A binder for this DUF1007 domain-containing protein from Arcobacteraceae faces a mixed chemical problem. The site offers nonpolar side chains, mostly on strands, among charged and largely acidic groups. Covering the nonpolar surface is generally favorable, but any charge that loses its water needs a polar partner in return.

Target sequence: MKNIFLSILVMNSLAFCHPHYFLDSKLEIKEDSIRNIWKFDRLNSRILMFEFDRNRNNKFEENEKKEFIKTHFKKLKSNNYNIFLADEEGEYLIKPENSNIVFENKKVQIIFDINHKLLKETTICLIDEKIYMAYRLEELKSSFNTEIQKSEYDYCVGVYK

Starting minibinder, 63 residues: LEGALARMSPADRIKFEAFVNLRLRNATDEERIKRAERIYKMFRKYMTEEDLEALKEILLRPK

All structures and binding outcomes here come from computational prediction, and none is measured. Each variant is made from, and compared with, the best design so far, called the working design. Mutations always refer to the binder.

## Variant 1: A11Y and E17M

Q: Give me a call on A11Y with E17M: keep, cut, or indifferent?

A: Cut; predicted binding worsens. In binder helix 2, Ala11 rests against target Glu129 and Glu17 grazes target Gln149. The variant has no reliably modelled placement. Tyrosine may be too bulky here, but the two mutations' effects cannot be separated.

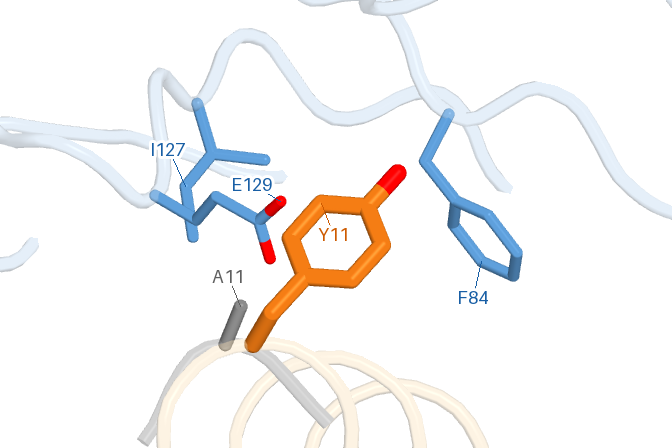
A11Y beside target Phe84, Ile127 and Glu129, with the old side chain gray, the new one orange and target residues blue. Only one of the repeated predictions is pictured each time, with dashes for its possible hydrogen bonds; the text counts only contacts that most of the models share.

## Variant 2: E17A

Q: Can I order E17A without worrying about losing binding?

A: No, binding is predicted to drop. With alanine, the binder's position on the target becomes uncertain. The marginal contact between binder Glu17 and target Gln149 does not explain that loss.

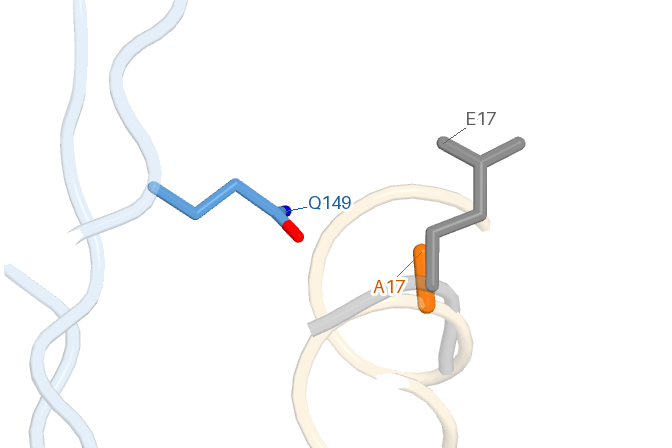
E17A beside target Gln149.

## Variant 3: F19E and M42K

Q: Is F19E with M42K worth synthesizing if my goal is tighter binding?

A: Probably not; predicted binding looks about the same, so neither mutation is kept. In helix 2, binder Phe19 covers target Phe84, Ala86 and Thr123, whereas glutamate contacts Phe84 and hydrogen-bonds to Thr123. In helix 3, binder Met42 lies against target Ala86, whereas lysine only brushes target Phe84 and Glu91. The hydrogen bond may offset lost packing.

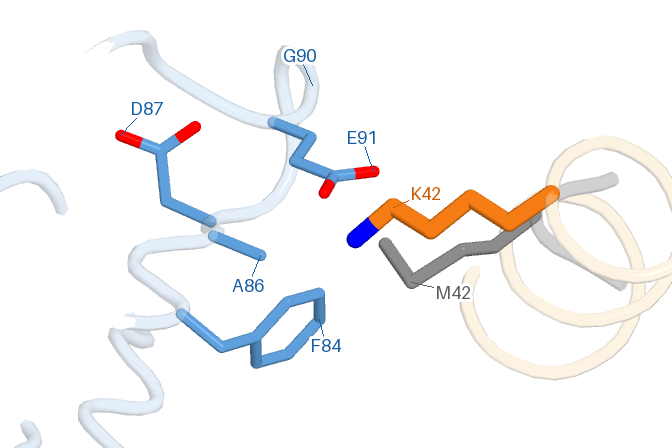
M42K near target Phe84, Ala86 and Glu91.

## Variant 4: A18Q and L22F

Q: Keep, cut, or indifferent on A18Q with L22F?

A: Cut; modelled binding weakens. Binder Ala18, in helix 2, sits against target Cys156. The binder's loop residue Leu22 nestles among target Glu147, Gln149, Cys156, Val157 and Gly158. Both replacements are larger and no dependable complex emerges, which suggests crowding at one or both positions.

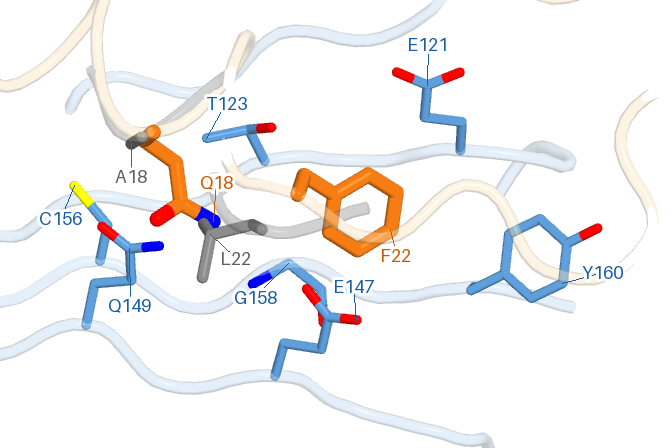
L22F and A18Q among target Glu147, Gln149, Cys156 and Gly158.

## Variant 5: K15V

Q: Can I order K15V and expect to retain binding?

A: No, the prediction is weaker binding. Binder Lys15, in helix 2, leans on target Phe84 and forms a salt bridge with target Glu129. Valine leaves the docking unresolved. Short and uncharged, it may give up the salt bridge without reaching far enough to compensate through packing.

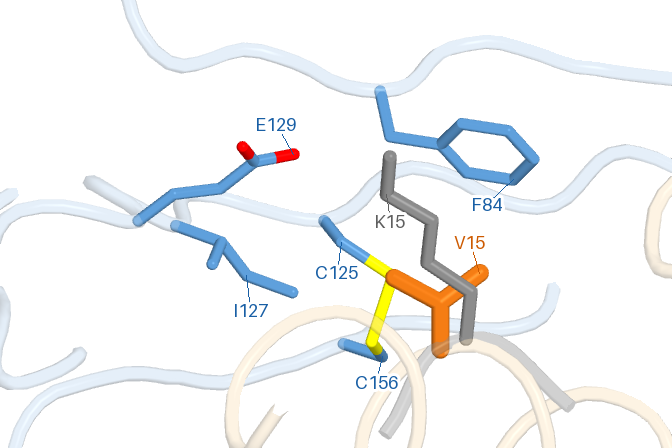
K15V near target Phe84, Ile127 and Glu129.

## Variant 6: F19H and R38K

Q: For tighter binding, is F19H with R38K worth making?

A: No, it is predicted to bind worse. Binder Phe19 contacts target Phe84, Ala86 and Thr123, while binder Arg38, in helix 3, lies along target Asp87 and Glu88. Histidine is more polar than phenylalanine, and lysine lacks arginine's flat charged tip. The variant has no trustworthy pose, and either change could be responsible.

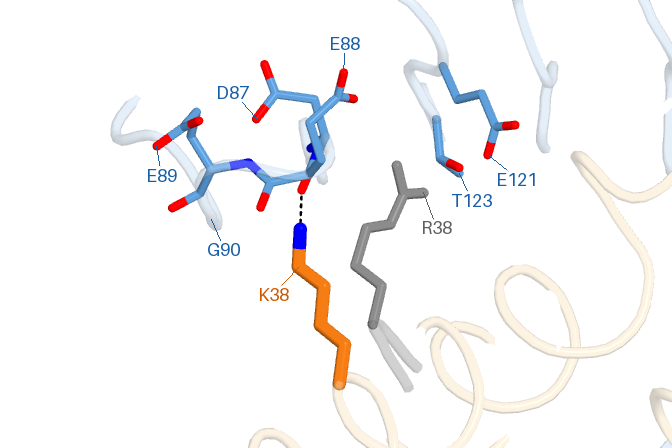
R38K near target Asp87, Glu88 and Glu89.

## Variant 7: R25K

Q: What is the call on R25K: keep, cut, or indifferent?

A: Indifferent; computed binding is essentially flat. At this binder loop position, arginine and lysine both lie against target Glu147 and form a salt bridge with it, so either positive group seems to serve. The working design retains Arg25.

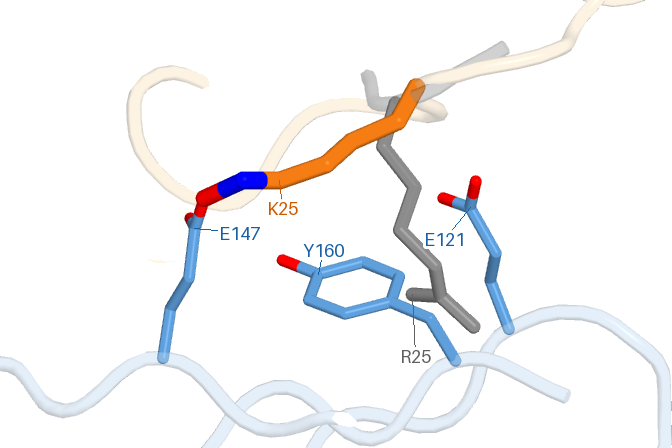
R25K near target Glu147 and Tyr160, with the old binder superimposed on the new pose.

## Variant 8: R23H

Q: Can I order R23H without sacrificing binding?

A: Yes, binding is expected to hold steady. Binder Arg23, in the loop, skims target Glu121 and Thr123. Histidine settles against target Glu121, Thr122, Gly158 and Val159, hydrogen-bonding to Thr123 and the Thr122 backbone. The contacts do not explain why this brings no gain, and the mutation is not carried forward.

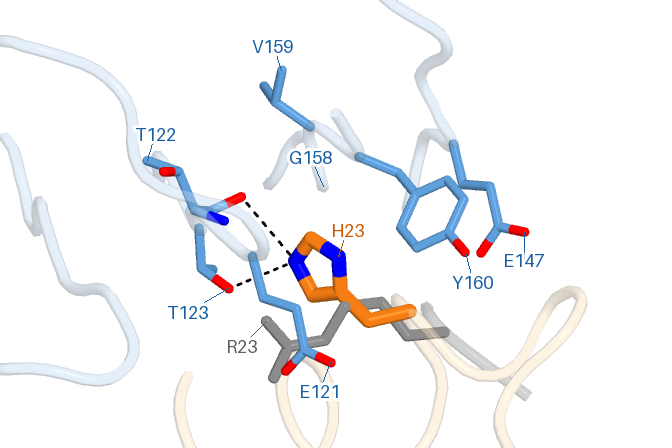
R23H among target Glu121, Thr122, Thr123, Gly158 and Val159.

## Variant 9: M42A

Q: Is M42A worth synthesizing for a tighter binder?

A: No, it binds worse in the prediction. Binder Met42 reaches target Ala86, and with alanine there is no convincing bound arrangement. Since lysine is tolerated here alongside F19E, length may matter more than methionine's particular chemistry.

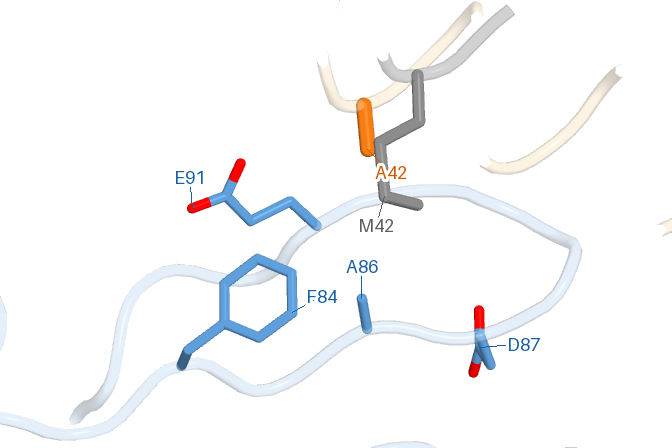
M42A near target Phe84, Ala86 and Glu91.

## Variant 10: A18K

Q: Give me a call on A18K: keep, cut, or indifferent?

A: Cut; predicted binding falls. The methyl group of binder Ala18 meets target Cys156, whereas the lysine variant cannot be placed with confidence. A long side chain probably lacks room there.

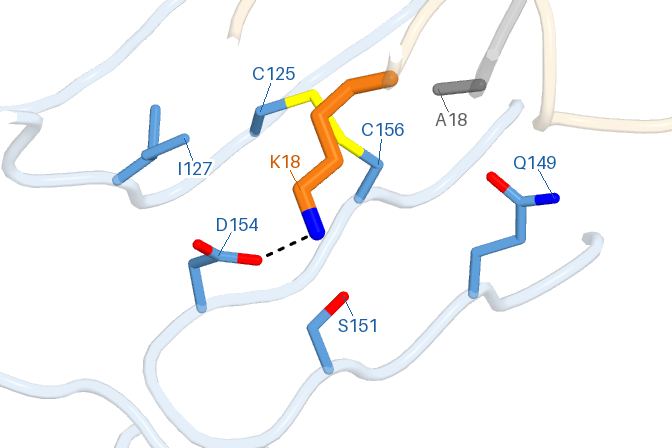
A18K near target Cys125, Gln149 and Cys156.

## Variant 11: L22D

Q: Can I order L22D without risking binding?

A: No, binding is expected to decline. Binder Leu22 fits against the target strands bearing Glu147, Gln149 and Cys156 through Gly158. Aspartate yields no reliable pose, plausibly because it removes nonpolar surface and brings negative charge near target Glu147.

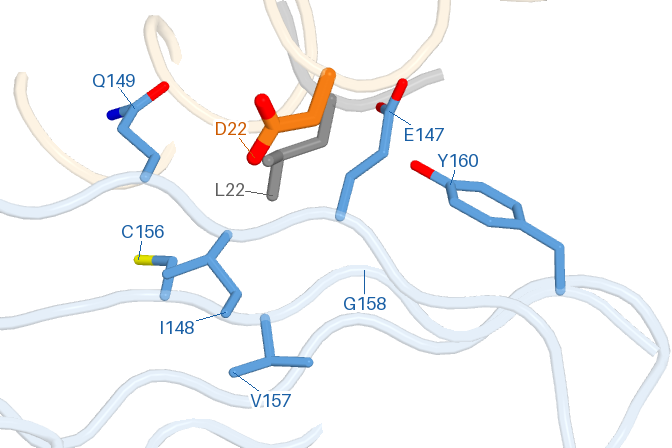
L22D near target Glu147, Gln149 and Cys156, with the variant superimposed on the earlier design's pose.

## Variant 12: R35K

Q: Is R35K worth synthesizing if my goal is tighter binding?

A: Yes, predicted binding improves greatly, and R35K enters the working design. Binder Arg35, in helix 3, has no consistent target partner, but lysine forms a salt bridge with target Glu121. Binder Leu24 also gains contact with target Lys120. The charge is unchanged, so lysine's reach and compact tip probably suit the pairing better.

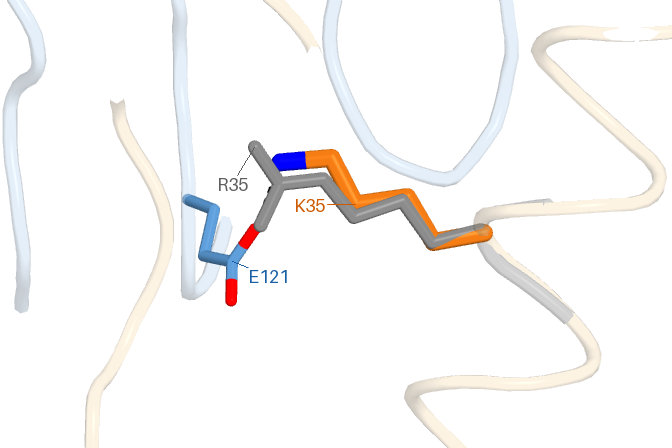
R35K beside target Glu121, with the old binder superimposed on the new pose.

## Variant 13: N21T

Q: Keep, cut, or indifferent on N21T?

A: Cut; computed binding worsens sharply. Binder Asn21, in helix 2, only grazes target Glu147 and Gln149. Threonine hydrogen-bonds to Gln149, and binder Met42 gains contact with target Glu91, so the contacts leave the loss unexplained. Threonine's branching near the backbone may suit this part of the helix poorly.

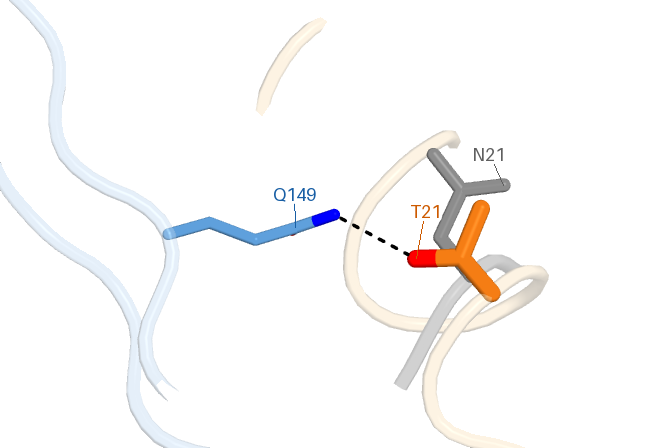
N21T beside target Gln149.

## Variant 14: K15I and L24P

Q: Can I order K15I with L24P without worrying about losing binding?

A: Yes, binding is predicted to improve, and both mutations join the working design. Binder Lys15 by now contacts target Phe84 without its earlier salt bridge, and isoleucine covers both Phe84 and target Ile127. In the loop, binder Leu24 touches target Lys120, Glu121 and Tyr160. Proline keeps the last two but, lacking an amide hydrogen, loses the backbone hydrogen bond to Glu121.

Elsewhere, binder Ile14 gains a backbone hydrogen bond to target Gln149, and binder Phe19 and Lys35 gain packing against target Phe84 and Glu121, respectively. Phe19 leaves target Asp87, and binder Arg38 loses contact with target Glu89 and a hydrogen bond to the target's Glu88 backbone. Wider nonpolar coverage or a stiffer loop could explain the gain, but neither mutation is tested alone.

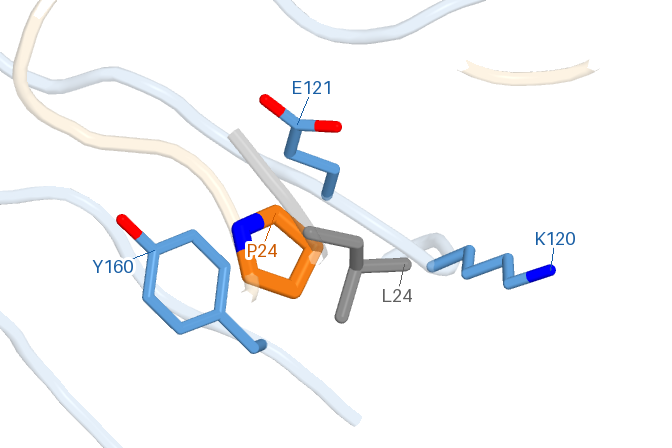
L24P beside target Lys120, Glu121 and Tyr160.

## Variant 15: A18I

Q: For tighter binding, is A18I worth making?

A: No, it is predicted to bind far worse. Binder Ala18 still rests on target Cys156, and isoleucine gives no credible complex. Polar, charged and nonpolar replacements all appear in losing variants, which points to size as the likely limit.

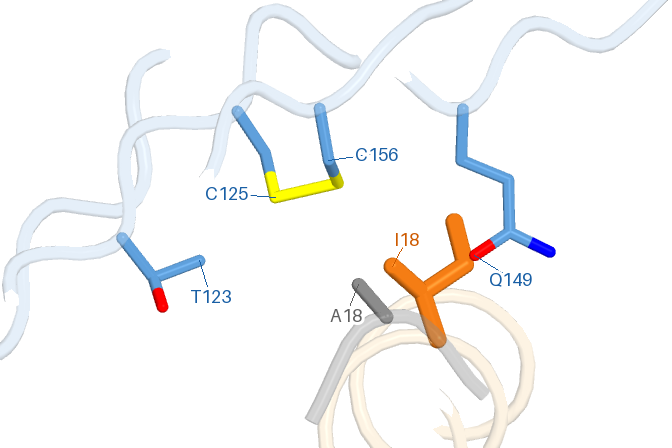
A18I near target Thr123, Cys125, Gln149 and Cys156.

## Variant 16: L22I

Q: What is the call on L22I: keep, cut, or indifferent?

A: Cut; modelled binding is much weaker. Isoleucine retains most contacts of binder Leu22, including a backbone hydrogen bond to target Tyr160, and adds packing there, but loses target Ile148 and Val157. Binder Ile14, Phe19 and Met42 also lose target Asp154, Ala86 and Phe84, respectively. These side chains are isomers, so shape seems decisive.

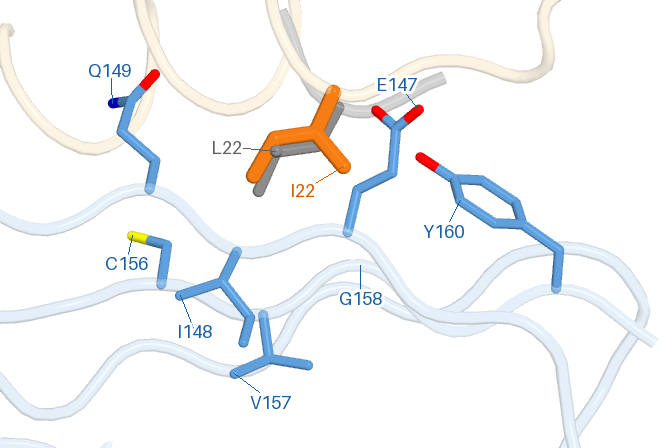
L22I among target Ile148, Cys156, Val157 and Tyr160.

## Variant 17: F19L

Q: Can I order F19L and expect to retain binding?

A: Yes, binding is expected to improve, and F19L joins the working design. Binder Phe19 contacts target Phe84, Ala86 and Thr123. Leucine keeps Phe84 and Thr123, while binder Met42 loses contact with Phe84. The smaller nonpolar side chain may fit more comfortably, though the contacts alone do not account for the gain.

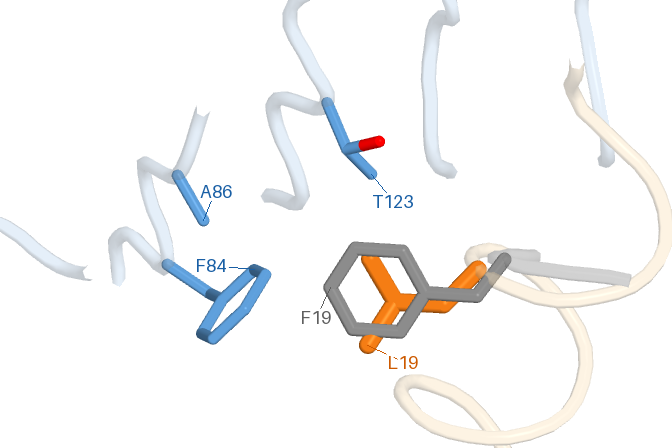
F19L beside target Phe84, Ala86 and Thr123.

## Variant 18: I14T and L22Y

Q: Is I14T with L22Y worth synthesizing for a tighter binder?

A: No, predicted binding is far worse. Binder Ile14, in helix 2, lies against target Ile127 and Asp154, while binder Leu22 remains seated around target Gln149 and Cys156. The variant's placement is uncertain. Threonine sheds nonpolar surface and tyrosine adds bulk, and either could cause the loss.

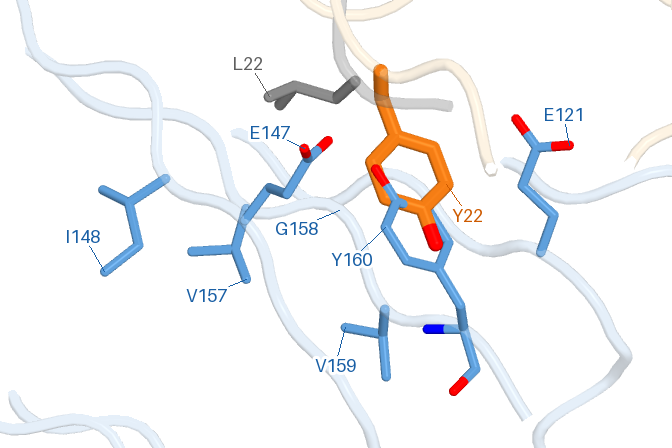
L22Y near target Glu147, Val157 and Tyr160, with the variant superimposed on the earlier design's pose.

## What this target wants

The best design overall is variant 17, which carries K15I, F19L, L24P and R35K. It is predicted to bind far better than the start, with a confidently modelled interface.

Final sequence: LEGALARMSPADRIIFEALVNLRPRNATDEERIKKAERIYKMFRKYMTEEDLEALKEILLRPK

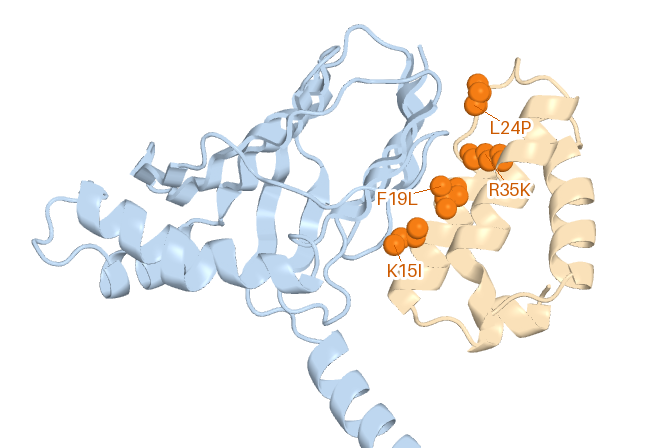
The final complex, with the target pale blue, the binder pale orange and the side chains changed by K15I, F19L, L24P and R35K as orange spheres.

The predictions favor a closely fitted nonpolar face on binder helix 2 and the following loop. Binder Ile14, Ile15 and Leu19 together cover target Phe84, Thr123 and Ile127. Binder position 18 does best with a small alanine against target Cys156, and position 22 with leucine against the strands. The binder's backbone at positions 22 and 23 hydrogen-bonds to target Tyr160, which binder Pro24 also touches, although Pro24 and Ile15 are supported only as a pair.

Around that face, the predictions favor complementary charges, above all binder Lys35 against target Glu121. Binder Glu31 and Lys63 pair with target Lys120 and Glu147, respectively, but no variant tests them.

The changes to avoid, by these predictions, are added bulk at binder position 18, a different shape or charge at 22, valine at 15, threonine at 21, and trimming 17 or 42 to alanine. Extra contacts alone do not ensure a predicted gain, and even chemically similar side chains can fare very differently.